The binder, a nanobody, covers a mostly helical surface on an RNA-binding protein from Bacteroidota, where hydrophobic side chains lie among charged ones. Every structure and outcome here, including any statement about binding, comes from computation rather than experiment.

Target sequence: MDNRGNNQTTLKEALKAMLEHYKLKGKLNQSRIRHQWEEMMGPSIANYTRDIKLYQGKLFIIIDSAPLRQELSYGKEKIKRLLNEQLGEEAIQEVIIR

Starting nanobody: QVQLQESGGGLVQAGGSLRLSCAASGSISIIYSTGWYRQAPGKEREFVAGINVLGGTNYADSVKGRFTISRDNAKNTVYLQMNSLKPEDTAVYYCAVGRGFQTREALRSPESYDYWGQGTQVTVSS

The predicted pose of the binder on its target:
Amino acid sequence: MDNRGNNQTTLKEALKAMLEHYKLKGKLNQSRIRHQWEEMMGPSIANYTRDIKLYQGKLFIIIDSAPLRQELSYGKEKIKRLLNEQLGEEAIQEVIIR
Amino acid sequence: QVQLQESGGGLVQAGGSLRLSCAASGSISIIYSTGWYRQAPGKEREFVAGINVLGGTNYADSVKGRFTISRDNAKNTVYLQMNSLKPEDTAVYYCAVGRGFQTREALRSPESYDYWGQGTQVTVSS
Repeated sequence: MDNRGNNQTTLKEALKAMLEHYKLKGKLNQSRIRHQWEEMMGPSIANYTRDIKLYQGKLFIIIDSAPLRQELSYGKEKIKRLLNEQLGEEAIQEVIIR
Repeated sequence: QVQLQESGGGLVQAGGSLRLSCAASGSISIIYSTGWYRQAPGKEREFVAGINVLGGTNYADSVKGRFTISRDNAKNTVYLQMNSLKPEDTAVYYCAVGRGFQTREALRSPESYDYWGQGTQVTVSS
């Protein structure tokens, strides 16, 4: 028999499960993005890539080369499209090259 | 291994147009940087146009404004649209592909490419 406390507990449990799902999905997508980045861009770019982070739809790509950062920045929209295509979903809303 | 198939060459009158295609097949898991080169009899092979993984392009000065390179990722095919053709454009045209990202400048270097096509003849008559 449900009461008001049980309904609030059930909603809390559902929200927690949803949050855990999105956190796990985000980590999986970030791992897939790292792999695809290395495959797509090759070893030269991989060697200059210090880190890749996906946070709330923003993909941060940390590049240890100022000239390369500038060249890649011109292609941010294409990077977004190619990676989302490989993921099969619109996980990336914005690419930020640092 | 990657296999390249050029098509679209032929005989055309000066001022005319042709579209070359370079279709890549085989062990390709992502798109490649693609370059077009040409070689006329008795001449060295020269760069014509290139397109990188991110859609950045480079053109030889002799073709800029007349030729356009583009890519259809769904077909894994790169096109070279050649307009306002001149007899000086007569050559065998080769496509080449290189793995990974190439800067727009690197597209001009033959060392950027790992696989080369067999070539297609383009002949422009007066």

Residues are numbered sequentially along each chain, not by an antibody scheme. At the start, the binder's CDR3 loop meets target Met41, Ile45, Leu68, Glu71 and Leu72. CDR2 reaches Met41, Gly75, Lys78 and Ile79, and CDR1 touches Leu82. Each candidate is compared with the parent sequence, the best design up to that point, and all mutations are in the binder.

## Candidate 1

What does F101W, a larger aromatic in CDR3, do?

Prediction: It ranks far lower. The binder's Phe101 rests against target Met41, Ile45, Leu68, Glu71 and Leu72, with a backbone hydrogen bond to Met41. With tryptophan, the nanobody cannot be placed reliably, perhaps because the double ring is too bulky for this site.

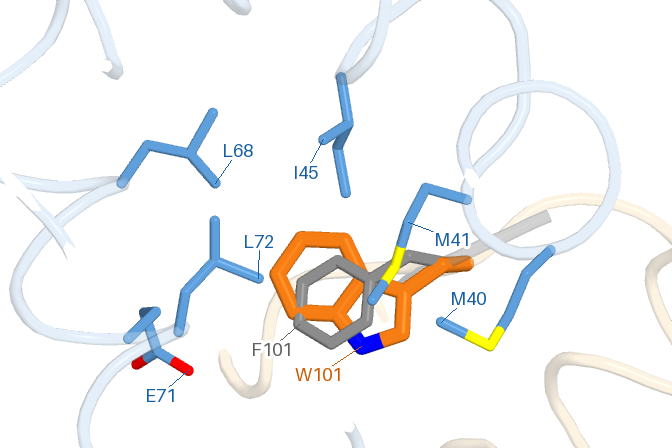
F101W near target Met41, Ile45 and Leu72, with the old side chain gray, the new one orange and target residues blue. Here and below, any dashes link polar atoms that lie close in one sampled model; a bond that most other predictions lack is treated as absent in the text.

## Candidate 2

How does N52T+F101Y, spanning CDR2 and CDR3, fare?

Prediction: The pair ranks far lower. In the parent, the binder's Asn52 only grazes target Glu71, while Phe101 occupies the largely hydrophobic site. The candidate has no dependable binding position, and neither mutation can be blamed individually.

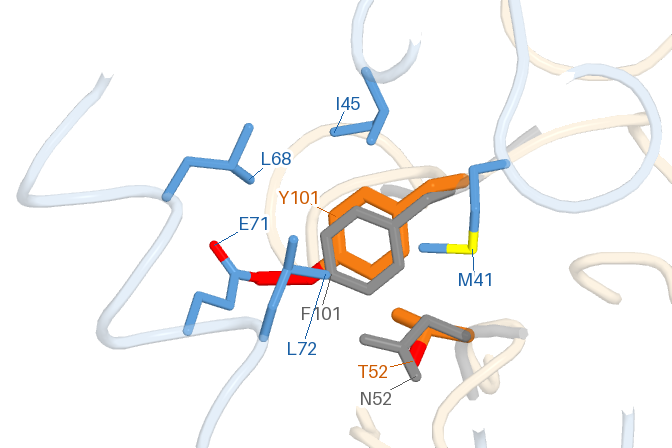
N52T+F101Y beside target Met41, Ile45, Glu71 and Leu72.

## Candidate 3

What follows when G55D adds a negative charge to CDR2?

Prediction: The candidate ranks higher and becomes the parent sequence. Gly55 has no lasting contact with the target, whereas Asp55 forms a salt bridge with its Lys78. Pairing these opposite charges apparently outweighs the loss of contact between binder Ile31 and target Leu82.

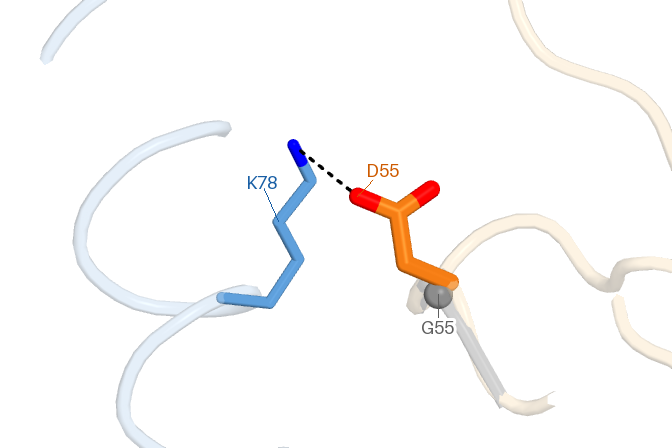
G55D next to target Lys78.

## Candidate 4

How does L54F, placing a ring next to Asp55, compare?

Prediction: It ranks far lower. The binder's Leu54 lies against target Met41, Lys78 and Ile79. Phenylalanine keeps these and adds Leu72 and Gly75, while binder Ile31 regains Leu82. The contacts do not explain the drop, though a rigid ring may fit this helix face less comfortably.

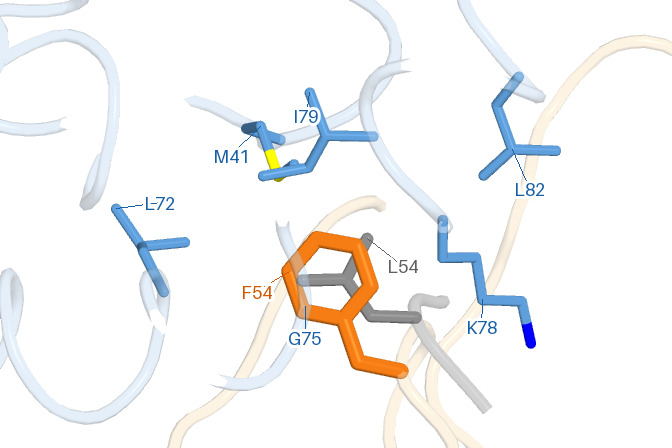
L54F among target Met41, Leu72, Gly75, Lys78 and Ile79.

## Candidate 5

What does F101Y do on its own?

Prediction: This candidate ranks lower. Tyr101 keeps most of phenylalanine's contacts and hydrogen-bonds to target Glu71, but loses Leu68. Elsewhere, binder Ile31 regains Leu82, Leu54 leaves Met41, and Arg104 loses its backbone hydrogen bond to Glu71. The added hydroxyl seems to disturb more than it contributes.

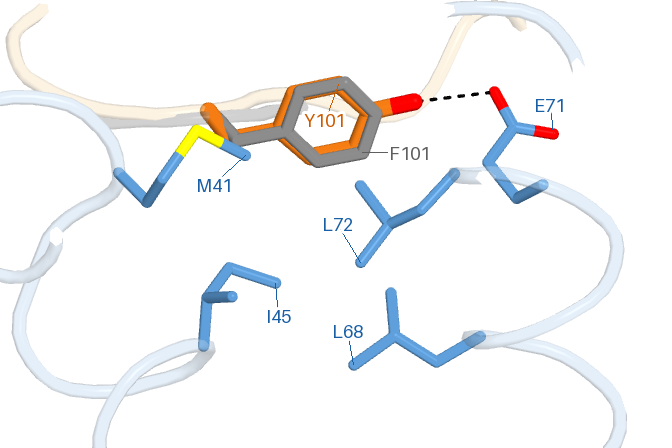
F101Y with target Met41, Ile45, Leu68, Glu71 and Leu72.

## Candidate 6

Where does R104P, a proline in CDR3, land?

Prediction: It ranks lower than the parent. The binder's Arg104 holds target Glu71 through a backbone hydrogen bond and a salt bridge, and leans on Tyr74. Proline, lacking both a backbone NH and a charge, merely brushes Glu71. Binder Phe101 also loses touch with that glutamate.

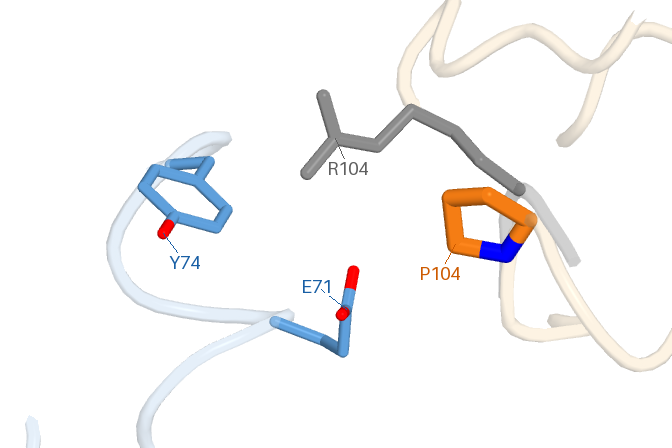
R104P beside target Glu71 and Tyr74.

## Candidate 7

What happens when L54G removes a CDR2 side chain?

Prediction: The result ranks far lower. Glycine has nothing to replace leucine's contacts with target Met41, Lys78 and Ile79, and no reliable docked arrangement emerges. Together with L54F, this suggests that the site needs a hydrophobic side chain of moderate size.

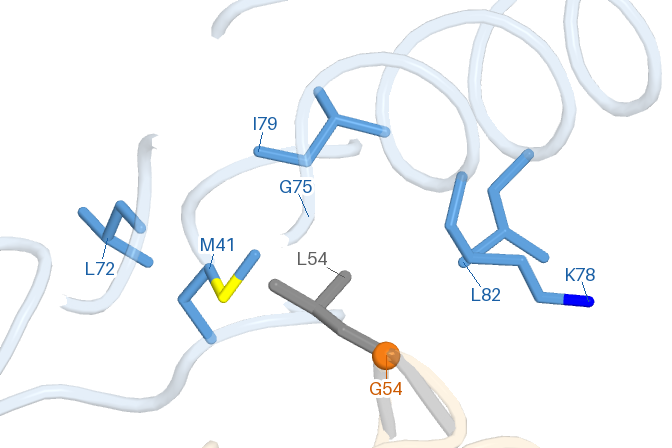
L54G laid onto the parent's pose, near target Met41, Lys78 and Ile79.

## Candidate 8

How does G100Y, adding a ring beside Phe101, fare?

Prediction: It ranks higher and is carried forward. Gly100 only skims target Met40, Met41 and Gly42, but tyrosine lies across Met41, Gly42 and Pro43. Exposed glycine and proline offer a plausible resting place for a flat ring.

The binder also resettles: Tyr32 meets target Met40, Val53 meets Leu82, Leu54 leaves Met41, and Phe101's backbone hydrogen bond moves from Met41 to Met40.

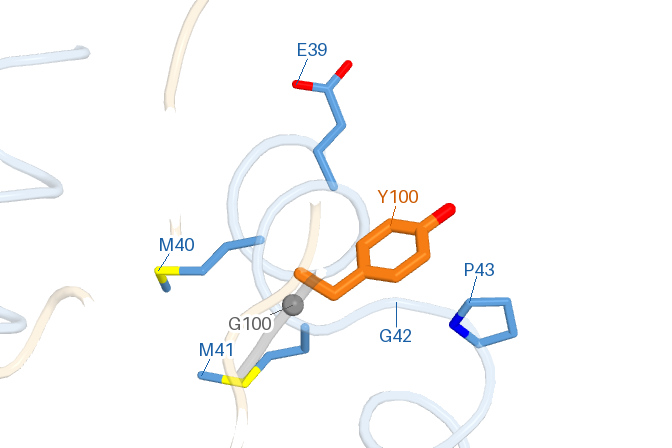
G100Y alongside target Met40, Met41, Gly42 and Pro43.

## Candidate 9

What is the effect of T103N, exchanging polar residues in CDR3?

Prediction: The exchange ranks lower. The binder's Thr103 sits against target Glu71, which asparagine hardly reaches. Binder Asn52 gains a hydrogen bond to Glu71, but that does not appear to compensate for losing threonine's compact, branched fit.

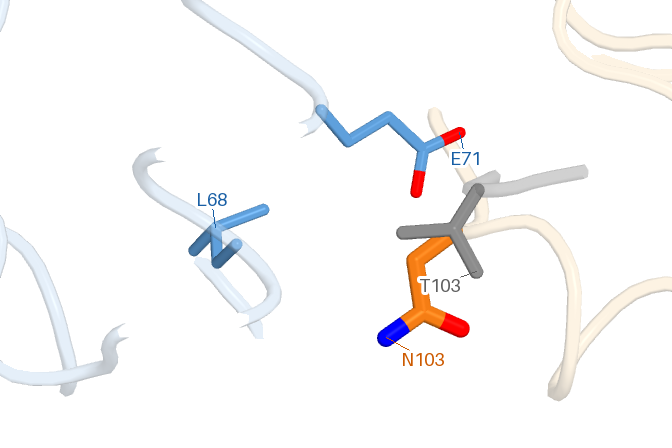
T103N near target Leu68 and Glu71.

## Candidate 10

How does I30P, a proline in CDR1, compare?

Prediction: It ranks about level, and the parent stays. The binder's Ile30 makes only glancing contact with target Gln86, and proline makes none that persists. This peripheral position probably contributes little either way.

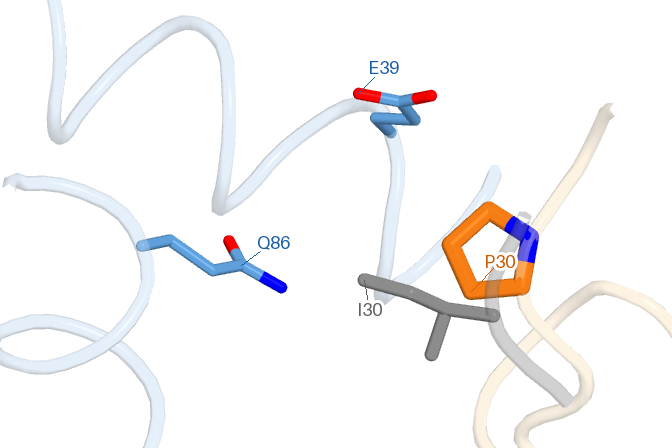
I30P near target Glu39 and Gln86.

## Candidate 11

What comes of F101L, a smaller hydrophobic side chain?

Prediction: Leucine ranks far lower. It retains the backbone hydrogen bond to target Met40 and contact with Met40 and Met41, but no longer reaches Ile45 or Leu72. Hydrophobic character alone seems insufficient without the reach of the phenyl ring.

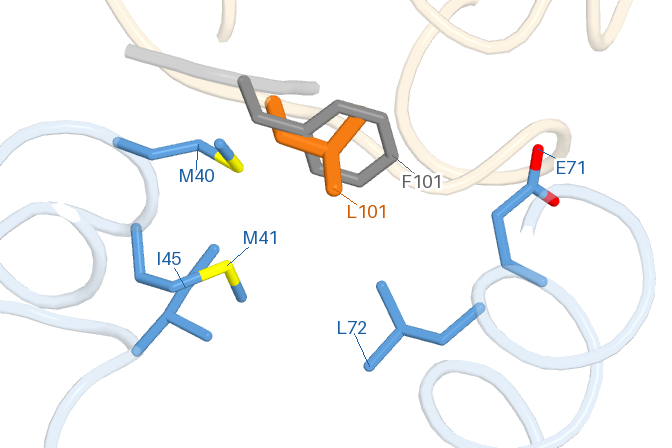
F101L with target Met40, Met41, Ile45 and Leu72.

## Candidate 12

What does Y32W+L54F, enlarging residues in CDR1 and CDR2, produce?

Prediction: The combination ranks far lower. Trp32 touches target Met40 as tyrosine does, and Phe54 adds Met41 and Gly75 to leucine's Lys78 and Ile79. Meanwhile, binder Val53 loses Leu82 and Phe101 loses its side-on contact with Met40. Given its earlier result, L54F is the likelier cause, but Y32W is untested alone.

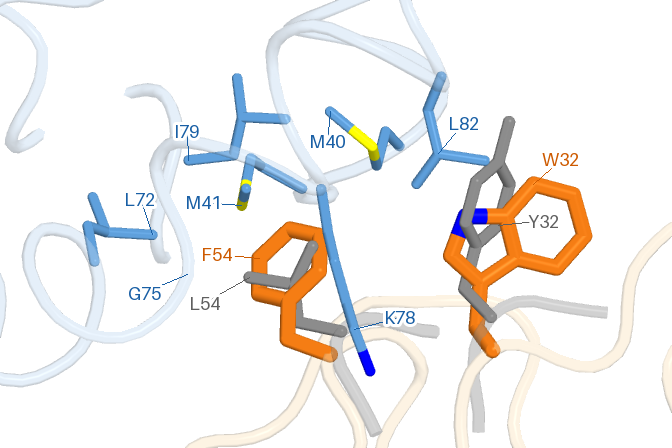
Y32W+L54F near target Met40, Met41, Gly75, Lys78 and Ile79.

## Candidate 13

How does I31Y+G98K, changing CDR1 and CDR3, turn out?

Prediction: It ranks higher and takes over as the parent sequence. Ile31 has no stable target contact, whereas Tyr31 hydrogen-bonds to target Gln36 and nestles against Glu39, Met40 and Leu82. A ring with a polar tip suits such a mixed patch. Position 98 makes no lasting contact as glycine or lysine.

Nearby, binder Arg99 gains a salt bridge to target Glu39, Arg104 meets Tyr74, and Val53 moves from Leu82 to Met40, which Tyr32 and Phe101 no longer lean on. The contacts point to Tyr31, but Lys98 could act indirectly, so the credit belongs to the pair.

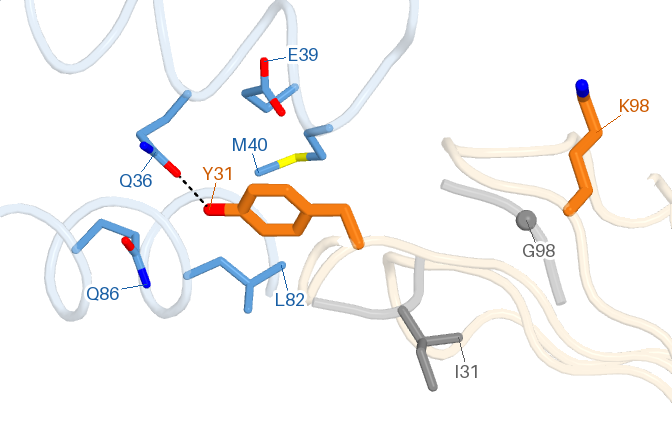
I31Y+G98K with target Gln36, Glu39, Met40 and Leu82.

## Candidate 14

What happens when F101R brings a positive charge near target Glu71?

Prediction: Arginine ranks far lower. It forms a salt bridge with Glu71 and keeps Met41, Leu72 and the backbone bond to Met40, but loses Ile45. Binder Leu54 trades Gly75 for Met41. A charged group in this largely hydrophobic site probably costs more than the bridge returns.

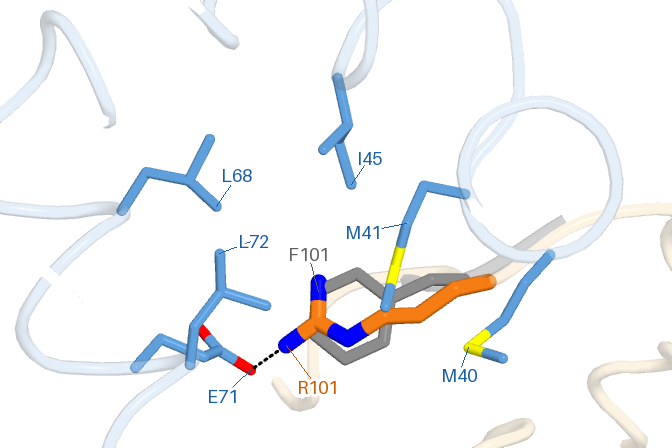
F101R among target Met41, Ile45, Glu71 and Leu72.

## Candidate 15

How does R104Y, trading a charge for a ring, compare?

Prediction: The ranking is essentially unchanged, so Arg104 stays. Tyrosine gives up the salt bridge with target Glu71 and the contact with Tyr74, and binder Phe101 loses Glu71. However, Tyr104 rests on Glu71 and keeps the backbone hydrogen bond to it. Set beside R104P, this suggests that the backbone bond matters more than the charge.

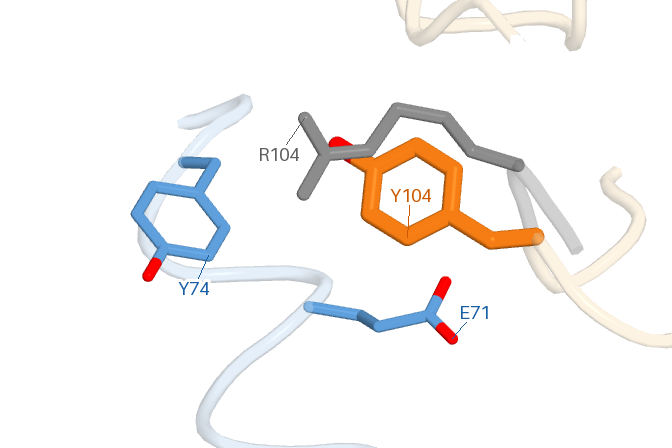
R104Y beside target Glu71 and Tyr74.

## Candidate 16

What does Y31I+D55G, restoring two starting residues, do?

Prediction: It ranks lower. Ile31 lacks tyrosine's contacts with target Gln36, Glu39, Met40 and Leu82, and Gly55 only grazes Lys78, with no salt bridge. Binder Arg104 also loses Tyr74. This fits the earlier gains without separating the cost of each reversal.

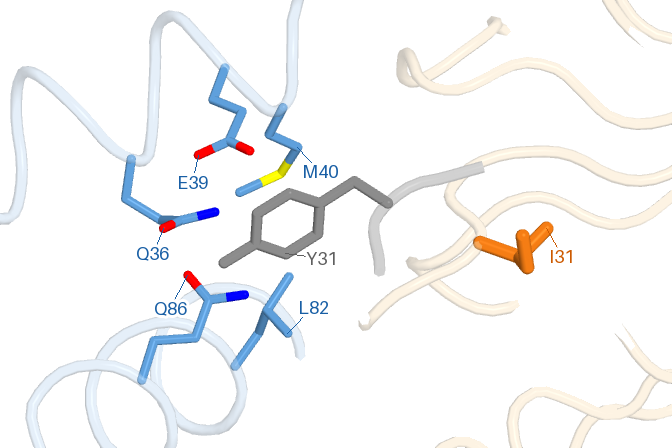
Y31I, from Y31I+D55G, near target Gln36, Glu39, Met40 and Leu82.

## What the predictions favor

The best design is candidate 13, carrying I31Y+G55D+G98K+G100Y. It ranks far higher than the starting nanobody, and its interface is predicted with confidence.

Final nanobody: QVQLQESGGGLVQAGGSLRLSCAASGSISIYYSTGWYRQAPGKEREFVAGINVLDGTNYADSVKGRFTISRDNAKNTVYLQMNSLKPEDTAVYYCAVKRYFQTREALRSPESYDYWGQGTQVTVSS

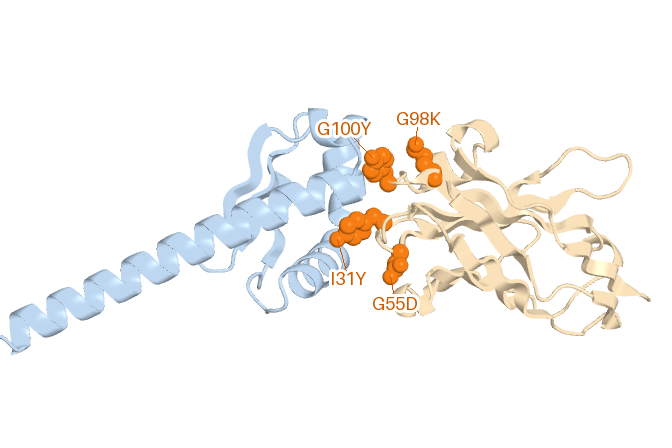
The whole final complex, with the target pale blue, the binder pale orange and side chains that differ from the start as orange spheres.

The predictions favor two closely fitted hydrophobic residues on the binder. Phe101 meets target Met41, Ile45, Glu71 and Leu72, and ranks above tryptophan, tyrosine, leucine and arginine. Leu54 lies against target Gly75, Lys78 and Ile79, and ranks far above both phenylalanine and glycine.

Around them, the models favor an aromatic ring at binder position 100, covering target Glu39 through Pro43, and an acidic side chain at 55, facing Lys78. Tyrosine at 31 suits the patch around target Gln36, Met40 and Leu82, though its gain comes together with Lys98. Binder Val53 on Met40 and Arg99 paired with Glu39 add contacts that are not tested by mutation. Beside target Glu71, the predictions prefer threonine to asparagine at binder position 103, and a residue at 104 that keeps its backbone hydrogen bond.

The changes to avoid are resizing the side chains at binder positions 54 and 101, putting a polar or charged group at 101, and placing proline at 104. An extra contact or salt bridge is not expected to strengthen binding if it spoils the hydrophobic fit.